Antibody recognition of the RimO TRAM domain

A glutamate on one strand of the target stood out in the binding site, surrounded by aromatic rings and basic side chains from the antibody. The target was the TRAM domain of RimO, the ribosomal protein uS12 methylthiotransferase, from Flavobacterium psychrophilum. The binder was an Fv with a heavy chain (HC) and a light chain (LC), each numbered sequentially. All structures and changes in binding were predicted by computer, and none was measured.

Target: QEKLGQTFRCIIDRKEGGHFVGRTEFDSPDVDNEVLIDATKHYVKTGEFVNIKIIEATEFDLYGEPA

Starting Fv: VH: EVQLVQSGAEVKKPGSSVKVSCKASGYTFTTAAISWVRQAPGQGLEWMGEILPVDGTAYYAQKFQGRVTITADESTSTAYMELSSLRSEDTAVYYCARVVNSYWEIDYWGQGTLVTVSS VL: NFMLTQPHSVSESPGKTVTISCTRSSGSIRYSFVQWYQQRPGSAPTTVIYRNNKRPSGVPDRFSGSIDSSSNSASLTISGLKTEDEADYYCQSSDRSLHIIVFGGGTKLTVL

That glutamate was target E56. Each design was made from, and compared with, the template, meaning the best sequence up to that point. The starting Fv was the first template.

Design 1. HC L52W was predicted to diminish binding. The leucine, in CDR-H2, had only grazed target G17 and G18, and with tryptophan the complex could not be modelled reliably. The indole may have been too large for the space beside this glycine loop.

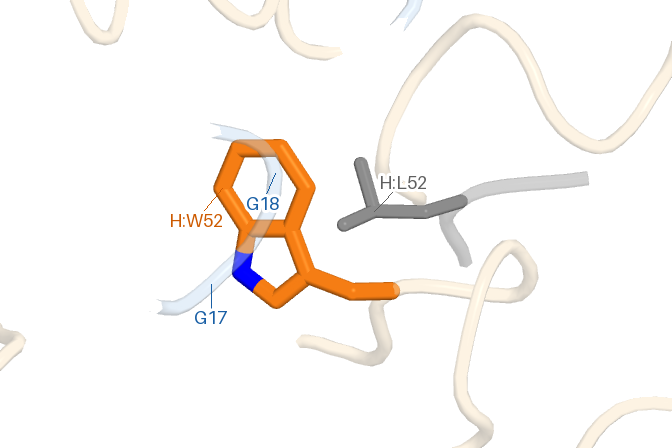
HC L52W is shown with the old side chain in gray, the new one in orange, and target G17 and G18 in blue. Here and below, any dashes link polar atoms that lie close in one sampled model; the text follows the consensus of the predictions, so the two can differ.

Design 2. HC N101D was computed to be strongly unfavorable. The CDR-H3 asparagine had rested lightly against target D38, and the mutant had no dependable placement. Aspartate has nearly the same shape as asparagine, so repulsion between neighboring carboxylates was the likely cause.

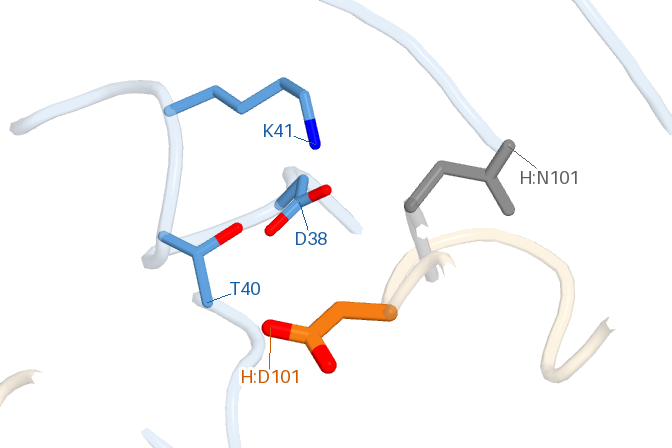
HC N101D is overlaid on the template's pose near target D38, T40 and K41.

Design 3. LC F33G greatly diminished predicted binding. The CDR-L1 phenylalanine had lain against target E56, A57, T58 and Y63. Glycine had no side chain to cover that surface, which probably explained why no convincing complex emerged.

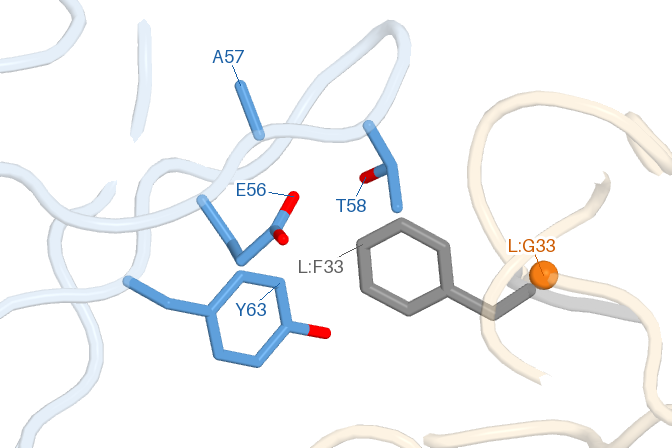
LC F33G is overlaid on the template's pose with target E56, A57, T58 and Y63.

Design 4. For LC R96T, the computed effect was highly unfavorable. This CDR-L3 arginine had formed salt bridges with target E16, E34 and D61 and leaned on target L36, although it also lay near the positive charge of target R14. The mutant's position was uncertain. A short, neutral threonine presumably could neither reach nor balance the acidic cluster.

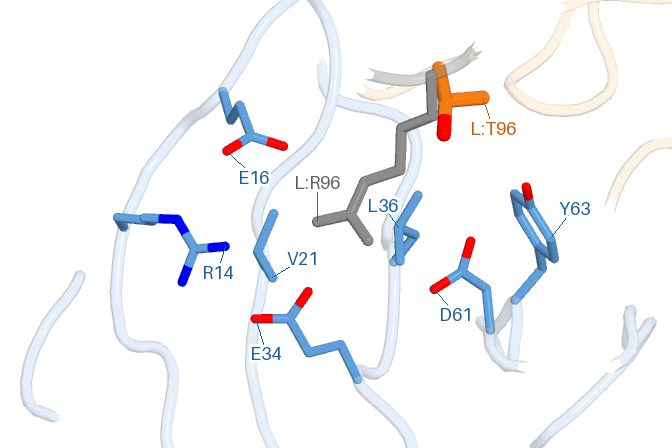
LC R96T is overlaid on the template's pose among target R14, E16, E34, L36 and D61.

Design 5. HC T31H was predicted to diminish binding sharply. The CDR-H1 threonine had been linked to target T40 and K41 by backbone hydrogen bonds, and histidine gave no trustworthy arrangement. Such bonds need not depend on the side chain, so the contacts left the loss unexplained.

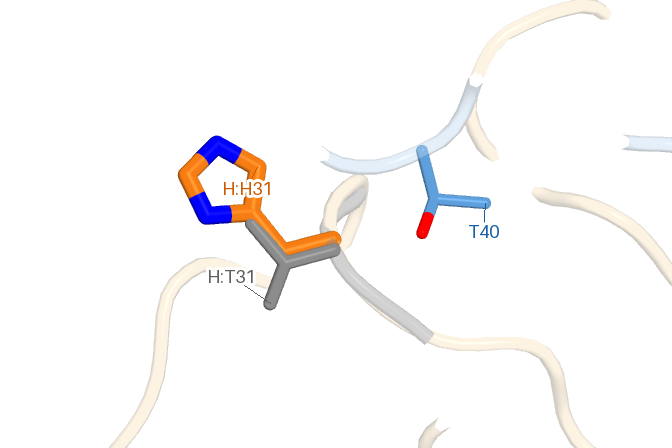
HC T31H is overlaid on the template's pose beside target T40.

Design 6. HC S102I was computed to be very unfavorable. The CDR-H3 serine had nestled against target D38, with backbone hydrogen bonds to that residue and target H19. The mutant could not be placed with confidence, perhaps because a branched, nonpolar side chain obstructed this close polar approach.

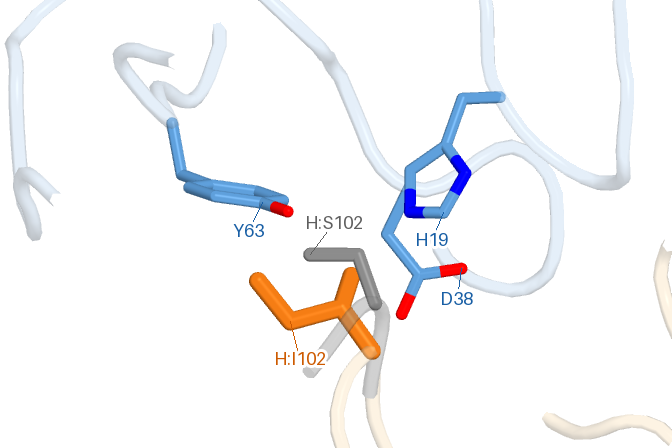
HC S102I is shown with target H19, D38 and Y63.

Design 7. LC R30G was predicted to boost binding and became the template. The CDR-L1 arginine had held target E59 through a salt bridge and a hydrogen bond between backbones, whereas glycine only brushed target T58 and E59. Elsewhere, HC V54 gained packing against target T40, and HC N101 against target D38. A more flexible loop may have let the heavy chain settle closer.

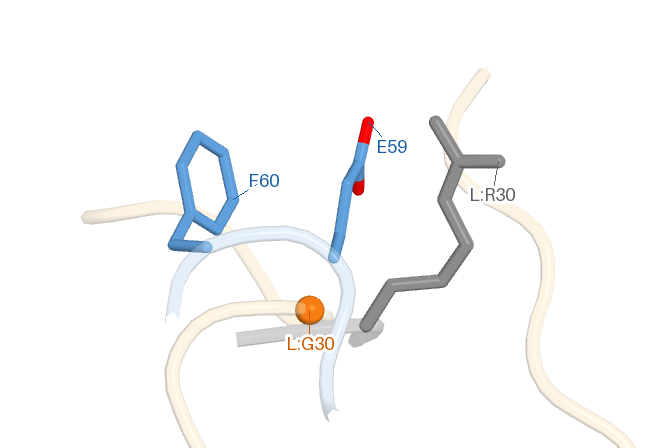
LC R30G is shown with target E59 and F60.

Design 8. HC A32Y was computed to be favorable and was carried forward. The CDR-H1 alanine had skimmed target T40, and tyrosine extended that light contact to target K41. Neighboring HC T31 also gained packing against this lysine, while hydrogen bonds from HC N101 to target H19 and from HC S102 to target D38 were lost. Better coverage of the lysine possibly outweighed those losses.

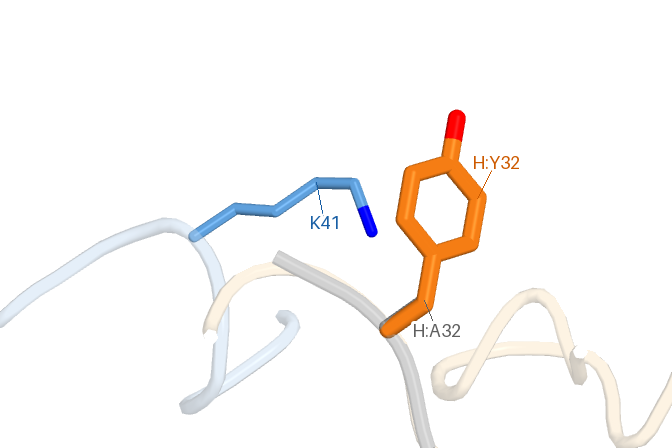
HC A32Y is shown beside target K41.

Design 9. With HC Y103N, predicted binding diminished steeply. The CDR-H3 tyrosine had pressed against target E56 and Y63, and asparagine yielded no reliable complex. The small amide probably lacked the broad surface that the ring had offered.

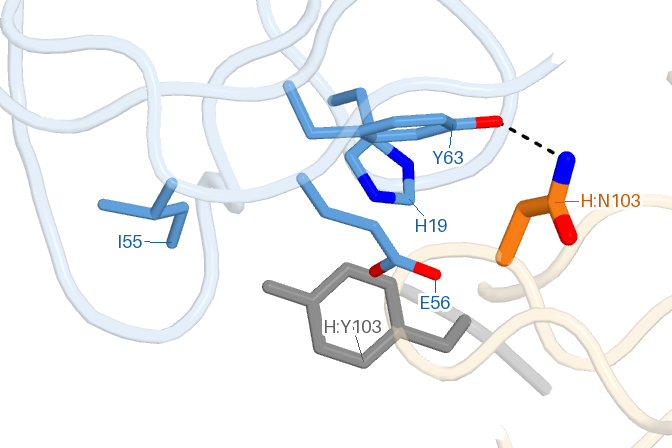
HC Y103N is shown with target H19, I55, E56 and Y63.

Design 10. HC Y103M was computed to be strongly unfavorable. Methionine kept the tyrosine's contacts with target E56 and Y63 and even reached target I55, so the contacts alone did not account for the result. Together with design 9, it suggested that a flat, rigid ring suited this position in a way that a flexible hydrophobic chain could not match.

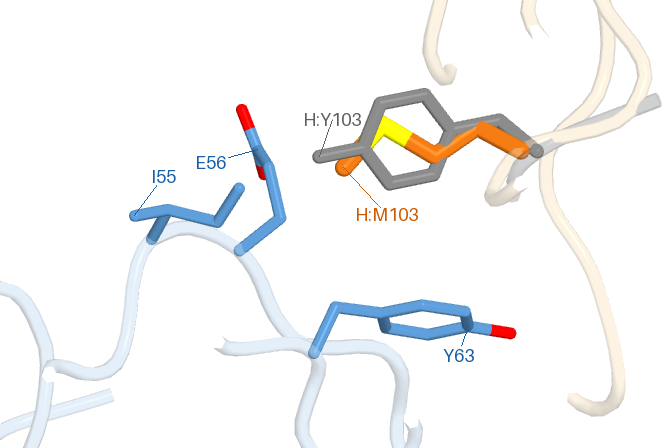
HC Y103M is shown with target I55, E56 and Y63.

Design 11. HC T31E left predicted binding essentially unchanged and was not adopted. Glutamate preserved the backbone hydrogen bonds to target T40 and K41 and the packing against the lysine, but added no salt bridge. Threonine was thus replaceable here, although histidine had fared badly on an earlier template.

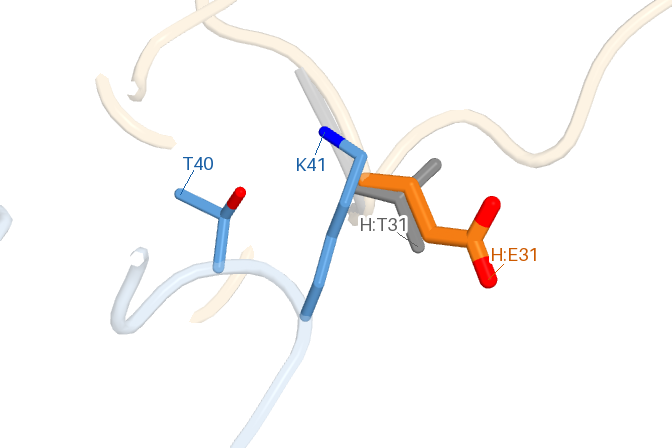
HC T31E is shown with target T40 and K41.

Design 12. HC W104Y + LC Y31G was predicted to boost binding, and both mutations entered the template. In CDR-H3, tyrosine lay against target H19 as tryptophan had. In CDR-L1, packing against target F60 gave way to glancing contacts with target T58, E59 and F60. LC S28 gained a hydrogen bond to target E59, and the backbone of LC G30 bonded to that glutamate's backbone. LC R96 now met target H19 and was no longer close to target R14. Added loop flexibility may have helped, but neither mutation was tested alone.

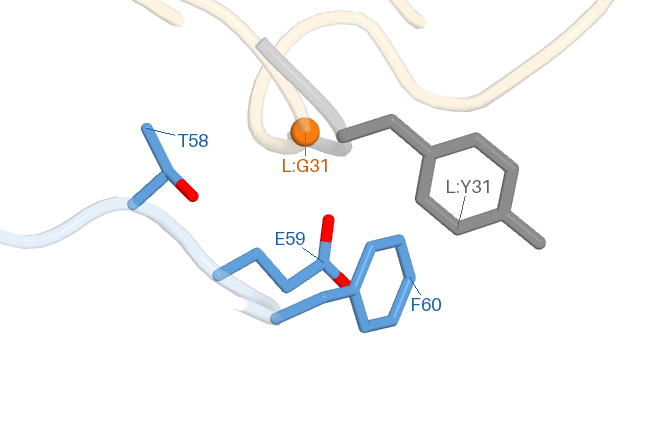
LC Y31G is shown with target T58, E59 and F60.

Design 13. HC L52S + LC S28Y was computed to be highly unfavorable. The HC leucine had by now packed against target T40, which serine scarcely reached. The LC tyrosine kept contact with target F60 but lacked the hydrogen bond to target E59. HC S102 also lost its backbone bond to target D38 while gaining contact with target Y63. Either mutation, or both, could have been responsible.

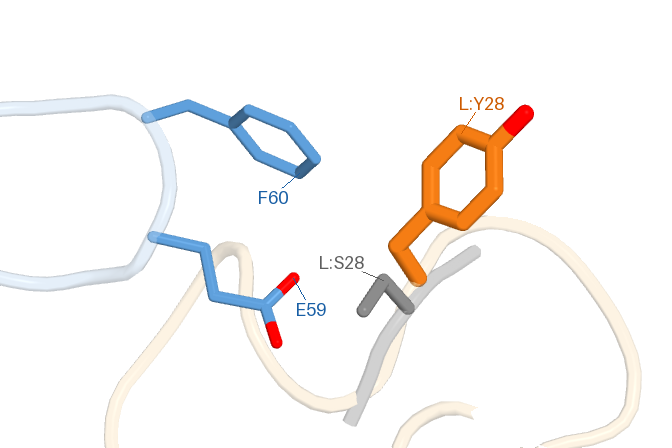
LC S28Y is shown with target E59 and F60.

Design 14. LC R96M severely diminished predicted binding. The salt bridges to target E16, E34 and D61 vanished, and the Fv took a different orientation, with methionine against target G18, H19 and D38. Length without positive charge was apparently insufficient.

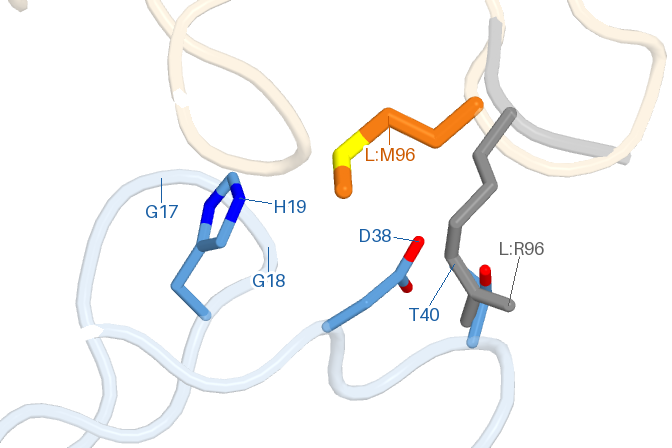
LC R96M is shown with target G18, H19 and D38, the template overlaid on the variant's pose.

Design 15. For LC G31Y + LC R96Y, the computed effect was very unfavorable. The first mutation restored a ring where glycine had grazed target T58, E59 and F60, and the second removed the charge facing the acidic cluster. No dependable complex was obtained. Designs 4 and 14 suggested that losing the arginine could suffice, but the two effects were not separated.

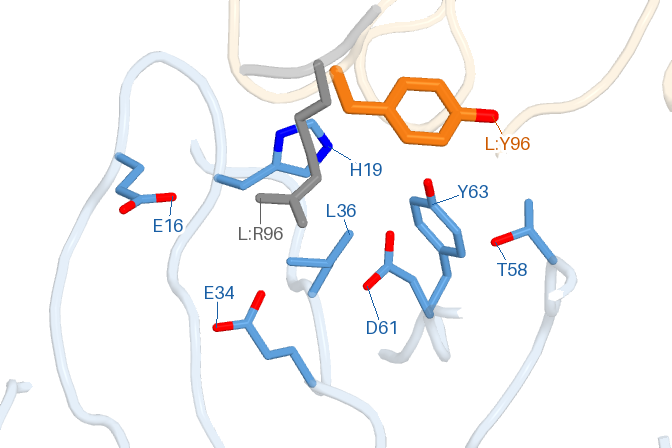
LC R96Y is overlaid on the template's pose among target E16, H19, E34, L36 and D61.

Design 16. LC R96L was predicted to diminish binding greatly. Leucine could in principle have imitated the arginine's packing against target H19 and L36, though not its salt bridges, and the Fv found no well-defined position. Every replacement tried here was neutral and fared poorly, which pointed to a need for the charge.

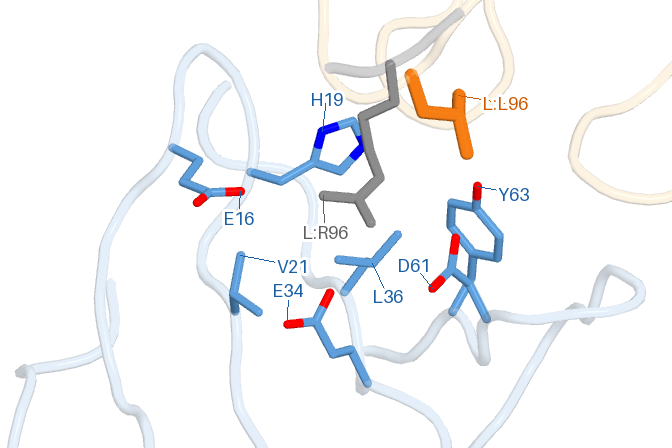
LC R96L is overlaid on the template's pose among target E16, H19, E34, L36 and D61.

Design 17. HC T31M + HC S102M was computed to be strongly unfavorable. The threonine had hydrogen-bonded to target T40 and K41, and the serine to target H19 and D38. The Fv shifted, and neither methionine kept a consistent contact. Crowding at HC position 102 would agree with design 6, although the other mutation may have contributed.

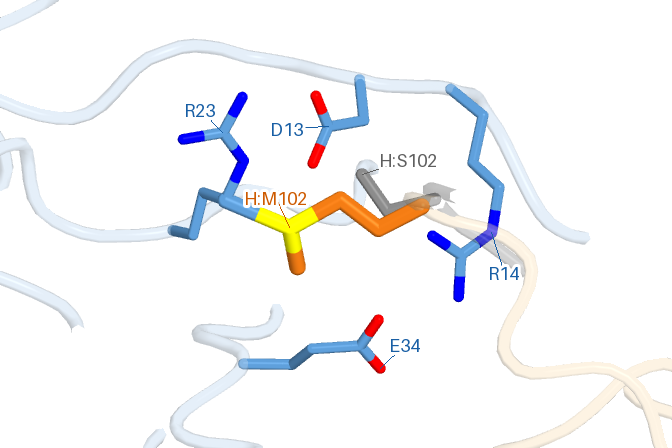
HC S102M is shown with target D13, R14, R23 and E34, the template overlaid on the variant's pose.

Design 12 was the best overall. It carried HC A32Y + HC W104Y + LC R30G + LC Y31G, had a confidently modelled interface, and was predicted to bind far better than the starting Fv.

Final Fv: VH: EVQLVQSGAEVKKPGSSVKVSCKASGYTFTTYAISWVRQAPGQGLEWMGEILPVDGTAYYAQKFQGRVTITADESTSTAYMELSSLRSEDTAVYYCARVVNSYYEIDYWGQGTLVTVSS VL: NFMLTQPHSVSESPGKTVTISCTRSSGSIGGSFVQWYQQRPGSAPTTVIYRNNKRPSGVPDRFSGSIDSSSNSASLTISGLKTEDEADYYCQSSDRSLHIIVFGGGTKLTVL

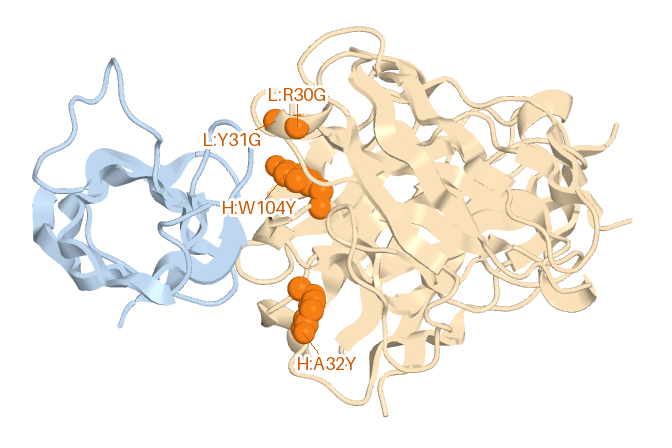
The final complex is shown with the target pale blue, the Fv pale orange, and side chains that differ from the start as orange spheres.

The predictions favored an arginine at LC 96 facing target E16, E34 and D61, and aromatic rings at LC 33 and HC 103 against target E56 and Y63. Salt bridges from LC R51 and K54 to target E56, and from HC D55 to target K15, accompanied these contacts but were not tested. Near target H19 and D38, the preference was for compact, uncharged polar residues, asparagine at HC 101 and serine at HC 102. Tyrosine at HC 32 and leucine at HC 52 suited the loop bearing target T40 and K41. Beside target E59, the favored CDR-L1 had serine at position 28 and glycines at 30 and 31, the last introduced together with tyrosine at HC 104. The predictions argued against neutralizing LC 96, removing the ring at LC 33 or HC 103, placing an acid at HC 101 or histidine at HC 31, and adding bulk at HC 52 or 102.